An aspartate sits at the end of a short loop, just where a helix begins, on the nascent polypeptide-associated complex protein. Around it lie more acidic side chains and a small hydrophobic patch, and this is the site facing a 118-residue nanobody.

Target: MLGGMNPAKMQGMMKKMGISQTPLNVRRVVFEMDDTNLVINDPQVLKVMMQGQETYQVTGEAEEESSEDFSEDDVSMVKEQTGKSEDEVRSALEETEGDIAEAIMKLKA

Starting nanobody: QVQLVESGGGLVQPGGSLRLSCAASGFISSIVETNWYRQVPGQGLEWVTSIRKGGRTFYADSVKGRFTVSRDNPKSTVSLQMNSLKPEDTGVYYCMALVYVVKLTEHWGQGTQVTVSS

Co-folded model of the target and the binder:
Amino acid sequence: MLGGMNPAKMQGMMKKMGISQTPLNVRRVVFEMDDTNLVINDPQVLKVMMQGQETYQVTGEAEEESSEDFSEDDVSMVKEQTGKSEDEVRSALEETEGDIAEAIMKLKA
Amino acid sequence: QVQLVESGGGLVQPGGSLRLSCAASGFISSIVETNWYRQVPGQGLEWVTSIRKGGRTFYADSVKGRFTVSRDNPKSTVSLQMNSLKPEDTGVYYCMALVYVVKLTEHWGQGTQVTVSS
């Protein structure tokens, strides 16, 4: 039975087996994928060292985020600055992949 | 108000490197994008590179692979590492910050001269 072993003894036994676990204070983990991002907010993250191999265990609820290069706030900013239609602004931001200054230059040209 | 000061320009031989800095002061948390432009002799103002507040970077085709833009948030500084410099990179380099508070405004530095010549 695993019961009855105090924490210091358990830690000592794991170290002798070459296993260590270090909690990391992480606010957000992002997996950047081709079409979308997978985001875990306020995860529990453990850095696990096992026989010289470094791994990270991430626990939490994952949510998909768009991999869009710009936000609705970006659209509003550029629309206000240029006076162009929302469709024109979105097209420019798509062409510049979210570069705000270059999108504005395209729209004012 | 946001103020920008460029530094790091100079004379360098072809194939050499320079590192430009753009130090920002004032209401820097409202900067949404910092940009590098250059004024090349005989040509208009040319976009070189940009870095978004979130860290995403953009490069003109003519500098991809040779230039790297980065940001040091604690120092409120944007840096431009220029490697493998060519004579056609010669010009006055300006940083420009896009600042959004109530409306979007442009804030320009005074520029720094980069000369690539033997």
């Amino acid at each position: 039975m695993l019961g009855g072993m105090n924490p210091a003894k358990m830690q000592g036994m794991m170290k002798k087996m070459g296993i260590s676990q270090t909690p990391l204070n992480v606010r957000r983990v992002v997996f950047e994928m081709d079409d979308t991002n997978l985001v875990i907010n306020d995860p529990q993250v453990l850095k696990v060292m096992m026989q010289g191999q470094e791994t990270y265990q991430v626990t939490g609820e994952a949510e998909e985020e768009s991999s869009e290069d710009f936000s609705e706030d970006d659209v509003s900013m550029v629309k206000e600055q240029t006076g162009k239609s929302e469709d024109e602004v979105r097209s420019a931001l798509e062409e510049t992949e979210g570069d705000i200054a270059e999108a504005i230059m395209k729209l004012k040209a | 108000q946001v103020q920008l000061v460029e530094s790091g320009g100079g004379l360098v031989q072809p194939g050499g490197s320079l590192r430009l800095s753009c130090a920002a002061s004032g209401f820097i948390s409202s900067i949404v994008e910092t940009n590098w432009y250059r004024q090349v002799p005989g040509q208009g103002l040319e976009w070189v590179t940009s870095i978004r507040k979130g860290g995403r970077t953009f490069y003109a085709d003519s500098v991809k692979g040779r230039f790297t833009v980065s940001r040091d948030n604690p120092k409120s500084t944007v840096s431009l590492q220029m490697n493998s410099l060519k004579p056609e990179d010669t010009g006055v380099y300006y940083c420009m910050a896009l600042v959004y508070v109530v409306k979007l405004t442009e804030h320009w530095g005074q520029g720094t001269q980069v000369t690539v010549s033997s």

Every structure and every effect on binding here comes from a prediction model, with nothing measured. Numbering runs sequentially along each chain and follows no antibody scheme. The aspartate is the target's Asp99, and the patch includes its Met77, Ile100 and Ile104. Edits are always to the binder, and each step is compared with the working design, the best so far.

Step 1 is R52K/F58N/Y100N/L104F. In CDR2, Arg52 forms a salt bridge with target Asp74 and Phe58 lies over the target's Glu97 to Asp99 loop; in CDR3, Tyr100 and Leu104 meet target Met77 and Gln81. The variant comes out far behind in the prediction. It has no reliable placement, so the loss cannot be traced to one edit.

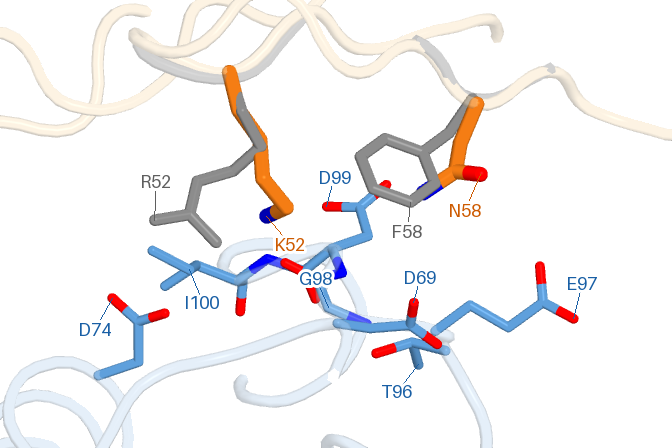
R52K and F58N, overlaid on the earlier pose near target Asp74 and Asp99, with old side chains gray, new ones orange and target residues blue. Here and below, any dashes link polar atoms that lie close in one sampled model; the text goes by what most predictions agree on, which may be fewer bonds.

Step 2, Y100K/L104I, changes the CDR3 residues resting on target Met77 and Gln81. This pair is predicted to bind worse. The model cannot settle on a pose, leaving no contacts to explain why.

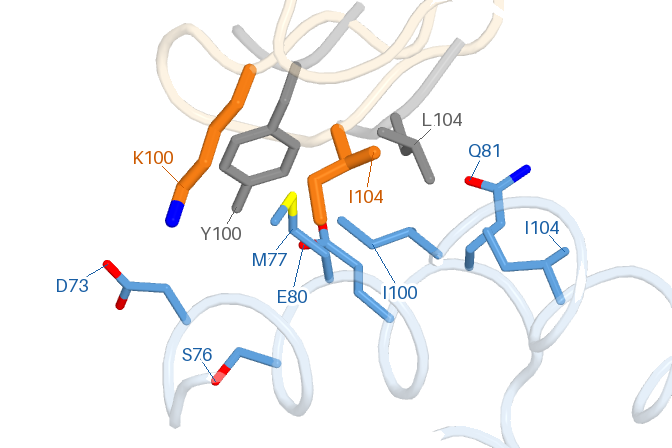
Y100K and L104I beside target Met77, Glu80 and Gln81.

Step 3 makes V32L/K103G. Val32 in CDR1 grazes target Met77 and Ile100, and Lys103 in CDR3 just reaches target Glu80. The prediction puts the variant far behind, with its docking uncertain. Extra bulk at 32 or a looser CDR3 backbone could be responsible.

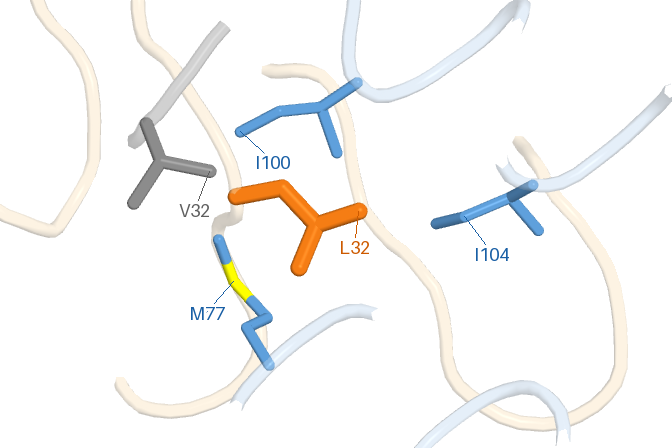
V32L next to target Met77, Ile100 and Ile104.

Step 4 tries S50R/R52K/L104I. Ser50 in CDR2 hydrogen-bonds to target Asp99, Arg52 pairs with target Asp74, and Leu104 leans on target Gln81. The variant is predicted to bind better and becomes the working design. In a shifted pose, Arg50 forms a salt bridge with Asp99 and Lys52 keeps the one with Asp74. The binder's Ile104 nestles against target Met77, Gln81 and Ile104, with a backbone hydrogen bond to Gln81, while the binder's Glu33 no longer crowds Asp99 with like charge. Better charge matching and hydrophobic fit are plausible reasons, though no edit is isolated.

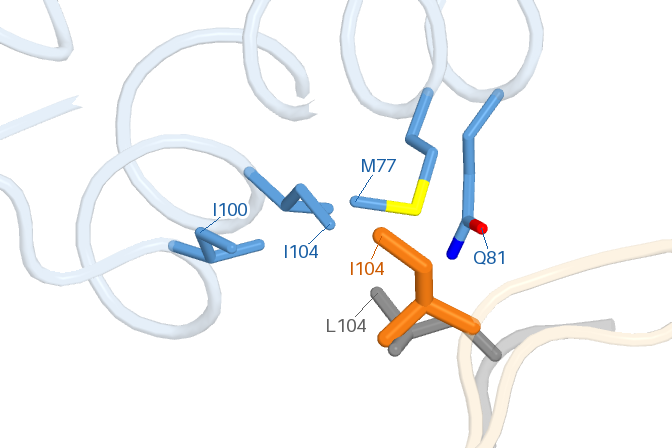
L104I among target Met77, Gln81, Ile100 and Ile104.

Step 5 is V32I/E33R/R50N/K52Y. Val32 touches target Met77, Glu33 in CDR1 skims target Ile100, and Arg50 and Lys52 pair with target Asp99 and Asp74. Predicted binding is much worse, and no dependable pose emerges. Giving up those salt bridges is a likely cost.

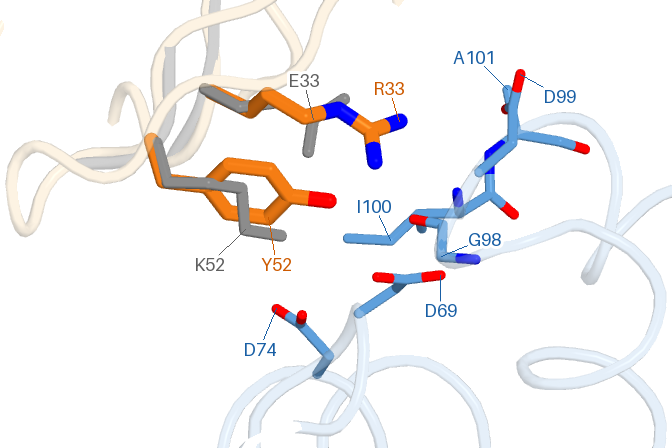
K52Y and E33R, overlaid on the earlier pose near target Asp74, Asp99 and Ile100.

In step 6, R50K/I104F replaces the arginine on target Asp99 and the isoleucine against target Met77, Gln81 and Ile104. The design falls far behind in the prediction and lacks a settled pose. Lysine keeps the charge but not arginine's hydrogen-bonding geometry, and phenylalanine may fit the patch poorly.

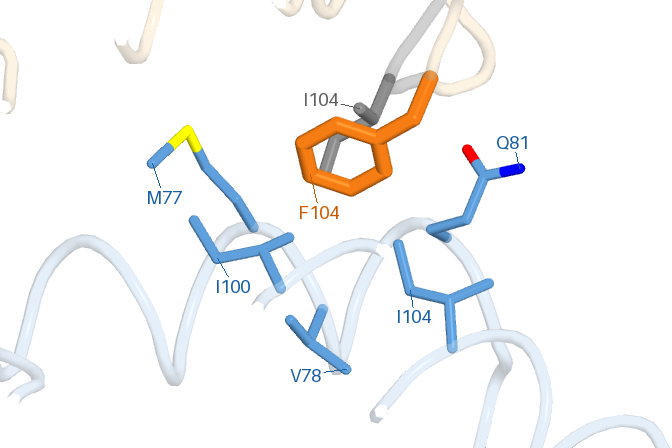
I104F near target Met77, Gln81 and Ile104.

Step 7 brings G54R/F58H to CDR2, where Gly54 has no lasting contact and Phe58 now rests on target Asp69. The result comes out behind in the prediction. The pose moves, Arg54 gains a salt bridge to target Asp73, and His58 hydrogen-bonds to target Asp69 and the Glu97 backbone. These contacts look favorable and do not explain the loss, although the binder's Glu33 is again close to the like-charged Asp99.

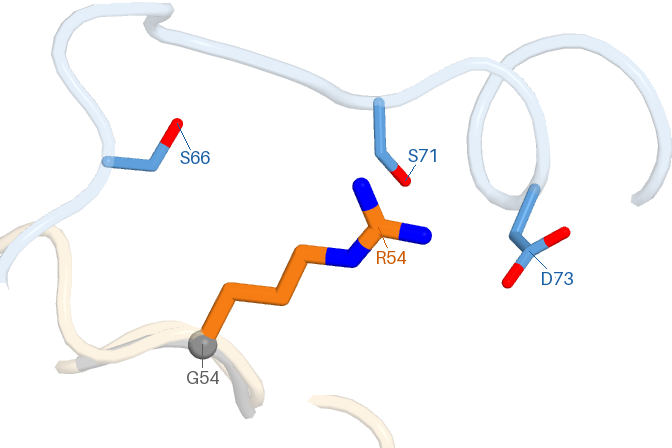
G54R by target Ser66, Ser71 and Asp73, with the old binder overlaid on the new pose.

Step 8 is R56Y/K103Y. Arg56 in CDR2 hydrogen-bonds to the backbone of target Ser66 and Glu68, and Lys103 brushes target Gln81. The variant is predicted to bind much worse and cannot be placed with confidence. Removing positive charge opposite an acidic surface may be the cause.

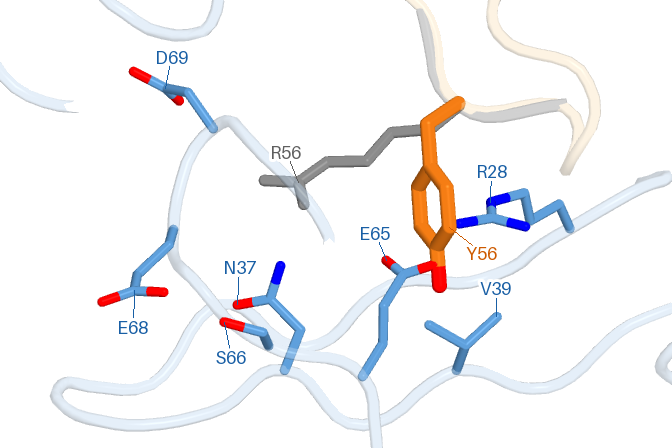
R56Y, overlaid on the earlier pose near target Ser66, Glu68 and Asp69.

Step 9 combines E33Q/G54Y/F58N/Y100K. Glu33 skims target Ile100, Gly54 is free, Phe58 covers target Asp69, and Tyr100 touches target Met77 and hydrogen-bonds to Glu80. The combination comes out ahead in the prediction and is carried forward. With the pose shifted, Gln33 hydrogen-bonds to target Asp99 and the Ile100 backbone, and the binder's Asn35 also reaches Asp99. Tyr54 meets target Glu63, Asn58 hydrogen-bonds to Asp69, and Lys100 keeps Met77 while forming a salt bridge with Glu80. Shedding a negative charge and adding a positive one probably suits this site. F58N and Y100K both appeared in losing variants, so a group's outcome is no verdict on each member.

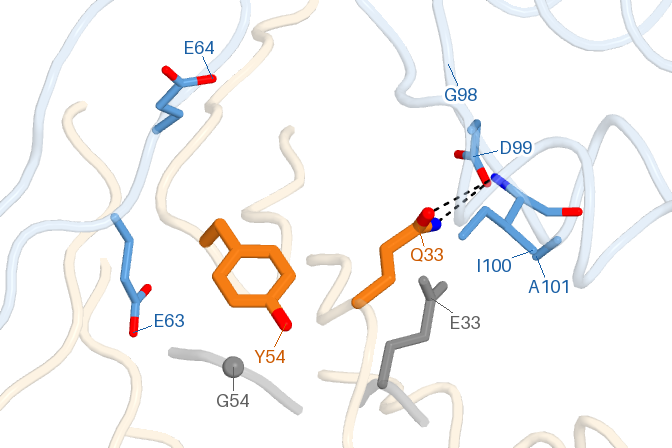
E33Q and G54Y near target Glu63, Asp99 and Ile100.

Step 10 makes K53G/R56K in CDR2. Lys53 has no persistent partner, while Arg56 forms a salt bridge with target Asp69 and hydrogen-bonds to the target's Glu65 and Ser67. Predicted binding is better, and this becomes the working design. Gly53 touches nothing steadily and Lys56 only grazes target Ser66 to Asp69, but neighboring Tyr54 now lies against target Ser71 and hydrogen-bonds to its backbone and to Asp74. The benefit may be indirect, with a more accommodating loop letting the tyrosine settle.

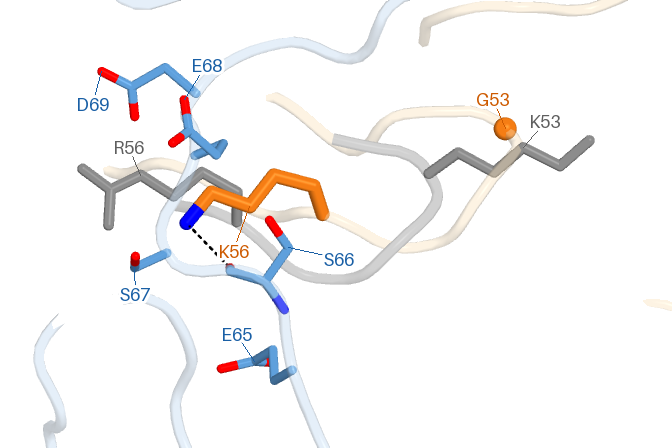
R56K and K53G alongside the target's Glu65 to Asp69 stretch.

Step 11 is R50K/Y54F/L98V/I104M. Arg50 holds target Asp99, Tyr54 bonds to target Ser71 and Asp74, Leu98 in CDR3 covers target Ile100 and Ala101, and the binder's Ile104 sits by target Met77. The variant lands far behind in the prediction, its pose unresolved. Each swap looks conservative, yet together they remove a guanidinium and a hydroxyl and reshape the hydrophobic contacts.

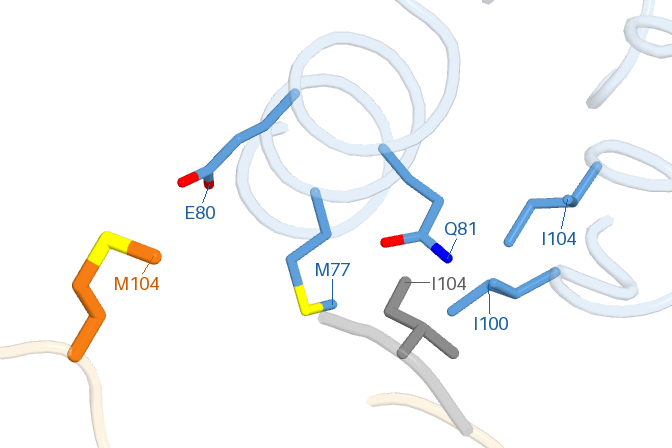
I104M, overlaid on the earlier pose near target Met77, Gln81 and Ile104.

Step 12, Q33Y/K52Y/Y54M, replaces the glutamine bonded to target Asp99 and the lysine and tyrosine that share target Asp74. It is predicted to bind far worse. No trustworthy pose results, perhaps because Asp74 loses its partners and a ring is too large at 33.

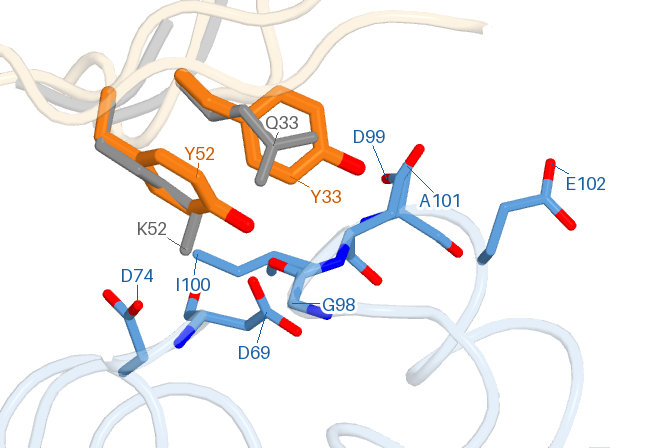
K52Y and Q33Y, overlaid on the earlier pose near target Asp74 and Asp99.

Step 13 tries V32S/K52M/Y54F/N58D. Val32 contacts target Met77, Lys52 and Tyr54 engage target Asp74, and Asn58 bonds to target Asp69. The prediction leaves this variant far behind, without a clear placement. Methionine and phenylalanine cannot replace the polar bonds to Asp74, and Asp58 would be expected to repel Asp69.

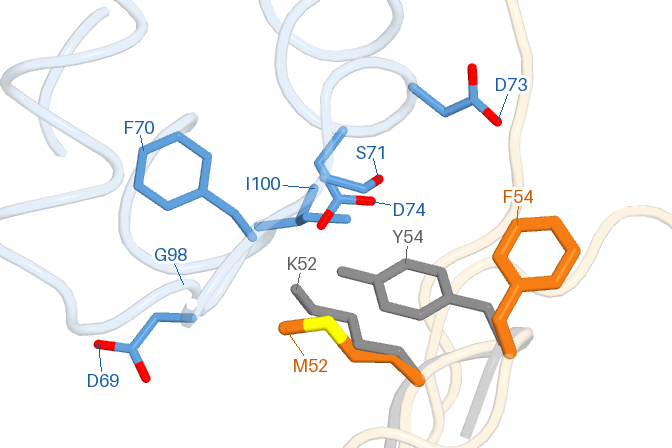
Y54F and K52M, overlaid on the earlier pose near target Ser71 and Asp74.

Step 14 is N35F/K56S/I104K. Asn35 in CDR1 hydrogen-bonds to target Asp99, Lys56 hovers by target Ser66 to Asp69, and the binder's Ile104 occupies the hydrophobic patch. Binding is predicted to be much worse, and the docking is uncertain. A ring facing a carboxylate and a charge facing hydrophobic side chains are both likely mismatches.

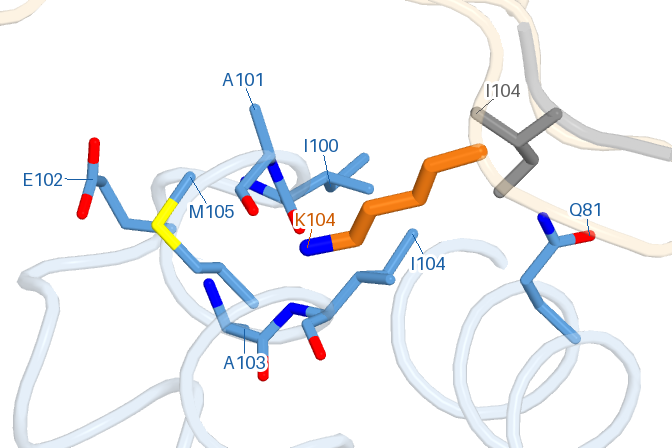
I104K, overlaid on the earlier pose near target Gln81, Ile100 and Ile104.

In step 15, K56F/I104Y changes the lysine loosely beside target Ser66 to Asp69 and the isoleucine against target Met77, Gln81 and Ile104. The pair comes out far behind in the prediction. Phe56 meets target Asn37, Ser66 and Ser67, while Tyr104 spreads across the patch and hydrogen-bonds to target Asp74. The pose shifts, however, and the binder's Val32 and Gln33 lose their hold on target Met77 and Ile100. The larger ring may gain its contacts at CDR1's expense.

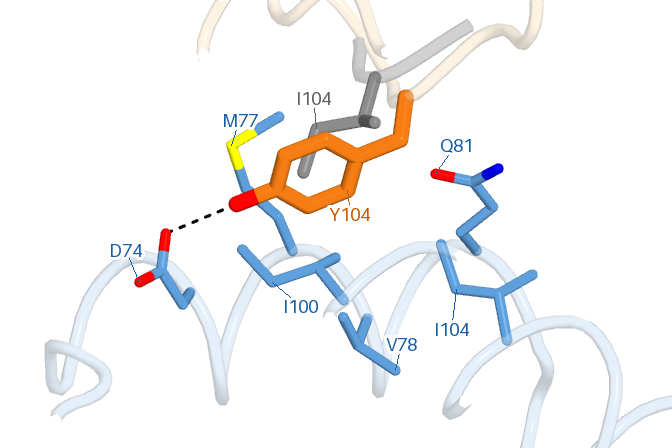
I104Y among target Asp74, Met77, Val78 and Ile100, with the old binder overlaid on the new pose.

Step 16 makes Y54Q/K103L. Tyr54 rests on and bonds to target Ser71 and Asp74, whereas Lys103 only brushes target Gln81. The variant is predicted to bind far worse. Leu103 gains contact with Gln81 and the binder's Lys56 pairs with target Asp69, but Gln54 scarcely reaches Asp74 and Asn58 loses its bond to Asp69. The missing tyrosine is a likely cause, though the lost charge at 103 may contribute.

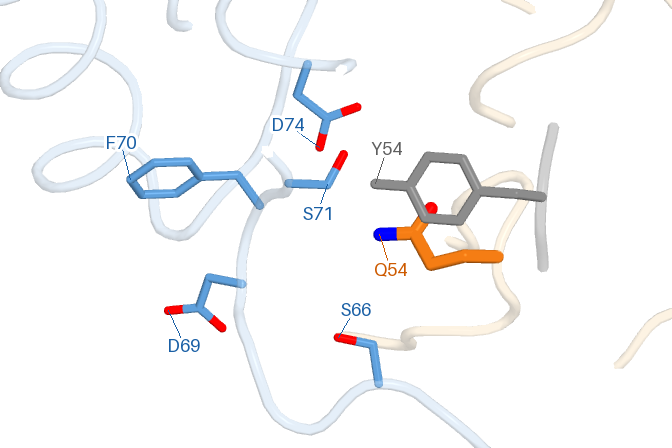
Y54Q near target Ser71 and Asp74.

Step 17, N35L/N58R, replaces the asparagines hydrogen-bonded to target Asp99 and Asp69. It trails far behind in the prediction, with no convincing pose. Leucine cannot bond to a carboxylate through its side chain, and arginine may be too long at 58 despite its charge.

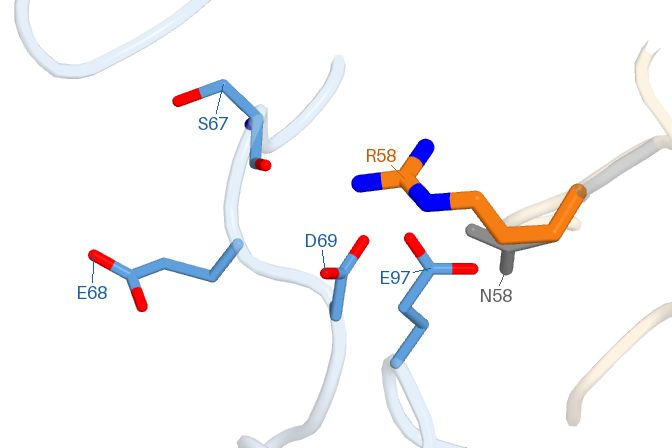
N58R, overlaid on the earlier pose near target Asp69 and Glu97.

Step 18 is K52R/Y54N/I104Y, changing the lysine and tyrosine at target Asp74 and the isoleucine on the hydrophobic patch. The model predicts much worse binding. Arg52 keeps the salt bridge, but Asn54 finds no steady partner. Tyr104 again reaches Asp74, and the binder's Val32 and Gln33 again lose contact with target Met77 and Ile100. The repetition suggests that tyrosine at 104 displaces CDR1, here compounded by losing Tyr54.

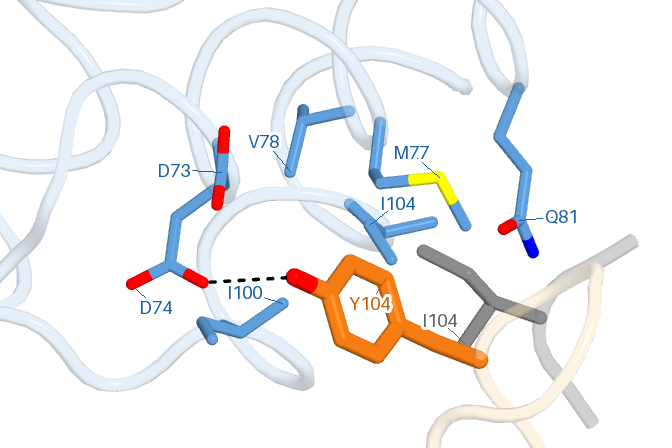
I104Y beside target Asp74, Met77 and Ile100.

Step 19 tries Q33R/R50I/Y54R/K100L. Gln33 and Arg50 hold target Asp99, Tyr54 bonds to target Ser71 and Asp74, and Lys100 pairs with target Glu80. The variant comes out far behind in the prediction and has no reliable pose. Net charge is unchanged, which suggests that the placement of charges matters.

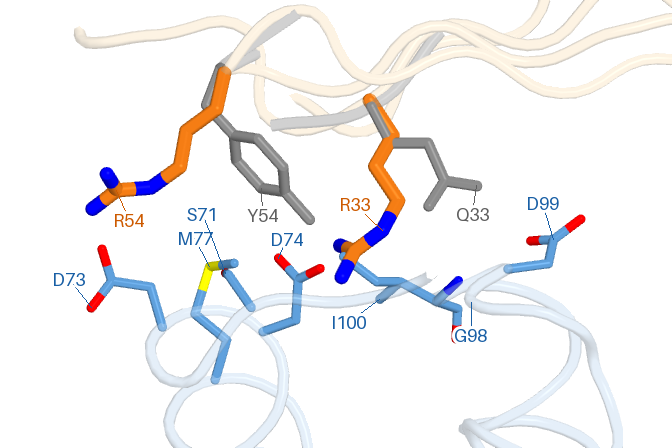
Y54R and Q33R, overlaid on the earlier pose near target Ser71, Asp74 and Asp99.

The best design is the one from step 10, carrying E33Q/S50R/R52K/K53G/G54Y/R56K/F58N/Y100K/L104I. It is predicted to bind far better than the starting nanobody, with moderate confidence in the modelled interface.

Final nanobody: QVQLVESGGGLVQPGGSLRLSCAASGFISSIVQTNWYRQVPGQGLEWVTRIKGYGKTNYADSVKGRFTVSRDNPKSTVSLQMNSLKPEDTGVYYCMALVKVVKITEHWGQGTQVTVSS

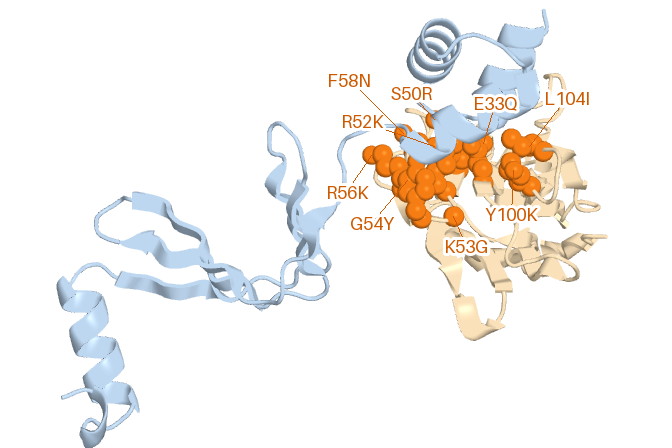
The whole final complex, with the target pale blue, the binder pale orange and side chains that differ from the start as orange spheres.

The predictions favor a binder that gives the target's acidic residues well-placed partners. Target Asp99 takes an arginine at binder position 50, supported by neutral amides at 33 and 35. Target Asp74 takes a lysine at 52 and a tyrosine at 54, whose ring also lies against Ser71. Asparagine at 58 suits target Asp69, and lysine at 100 reaches target Glu80 while lying along Met77. For the target's hydrophobic patch, the favored side chains are aliphatic and moderate in size: valine at binder position 32, leucine at 98 and isoleucine at 104.

The predictions disfavor acidic residues facing Asp99 or Asp69, nonpolar replacements for the partners of the target's carboxylates, losing Tyr54 once it is seated, and aromatic or charged side chains at binder position 104. Since every edit was tested in a group, these preferences are inferences, and they are best supported where the same pattern recurs.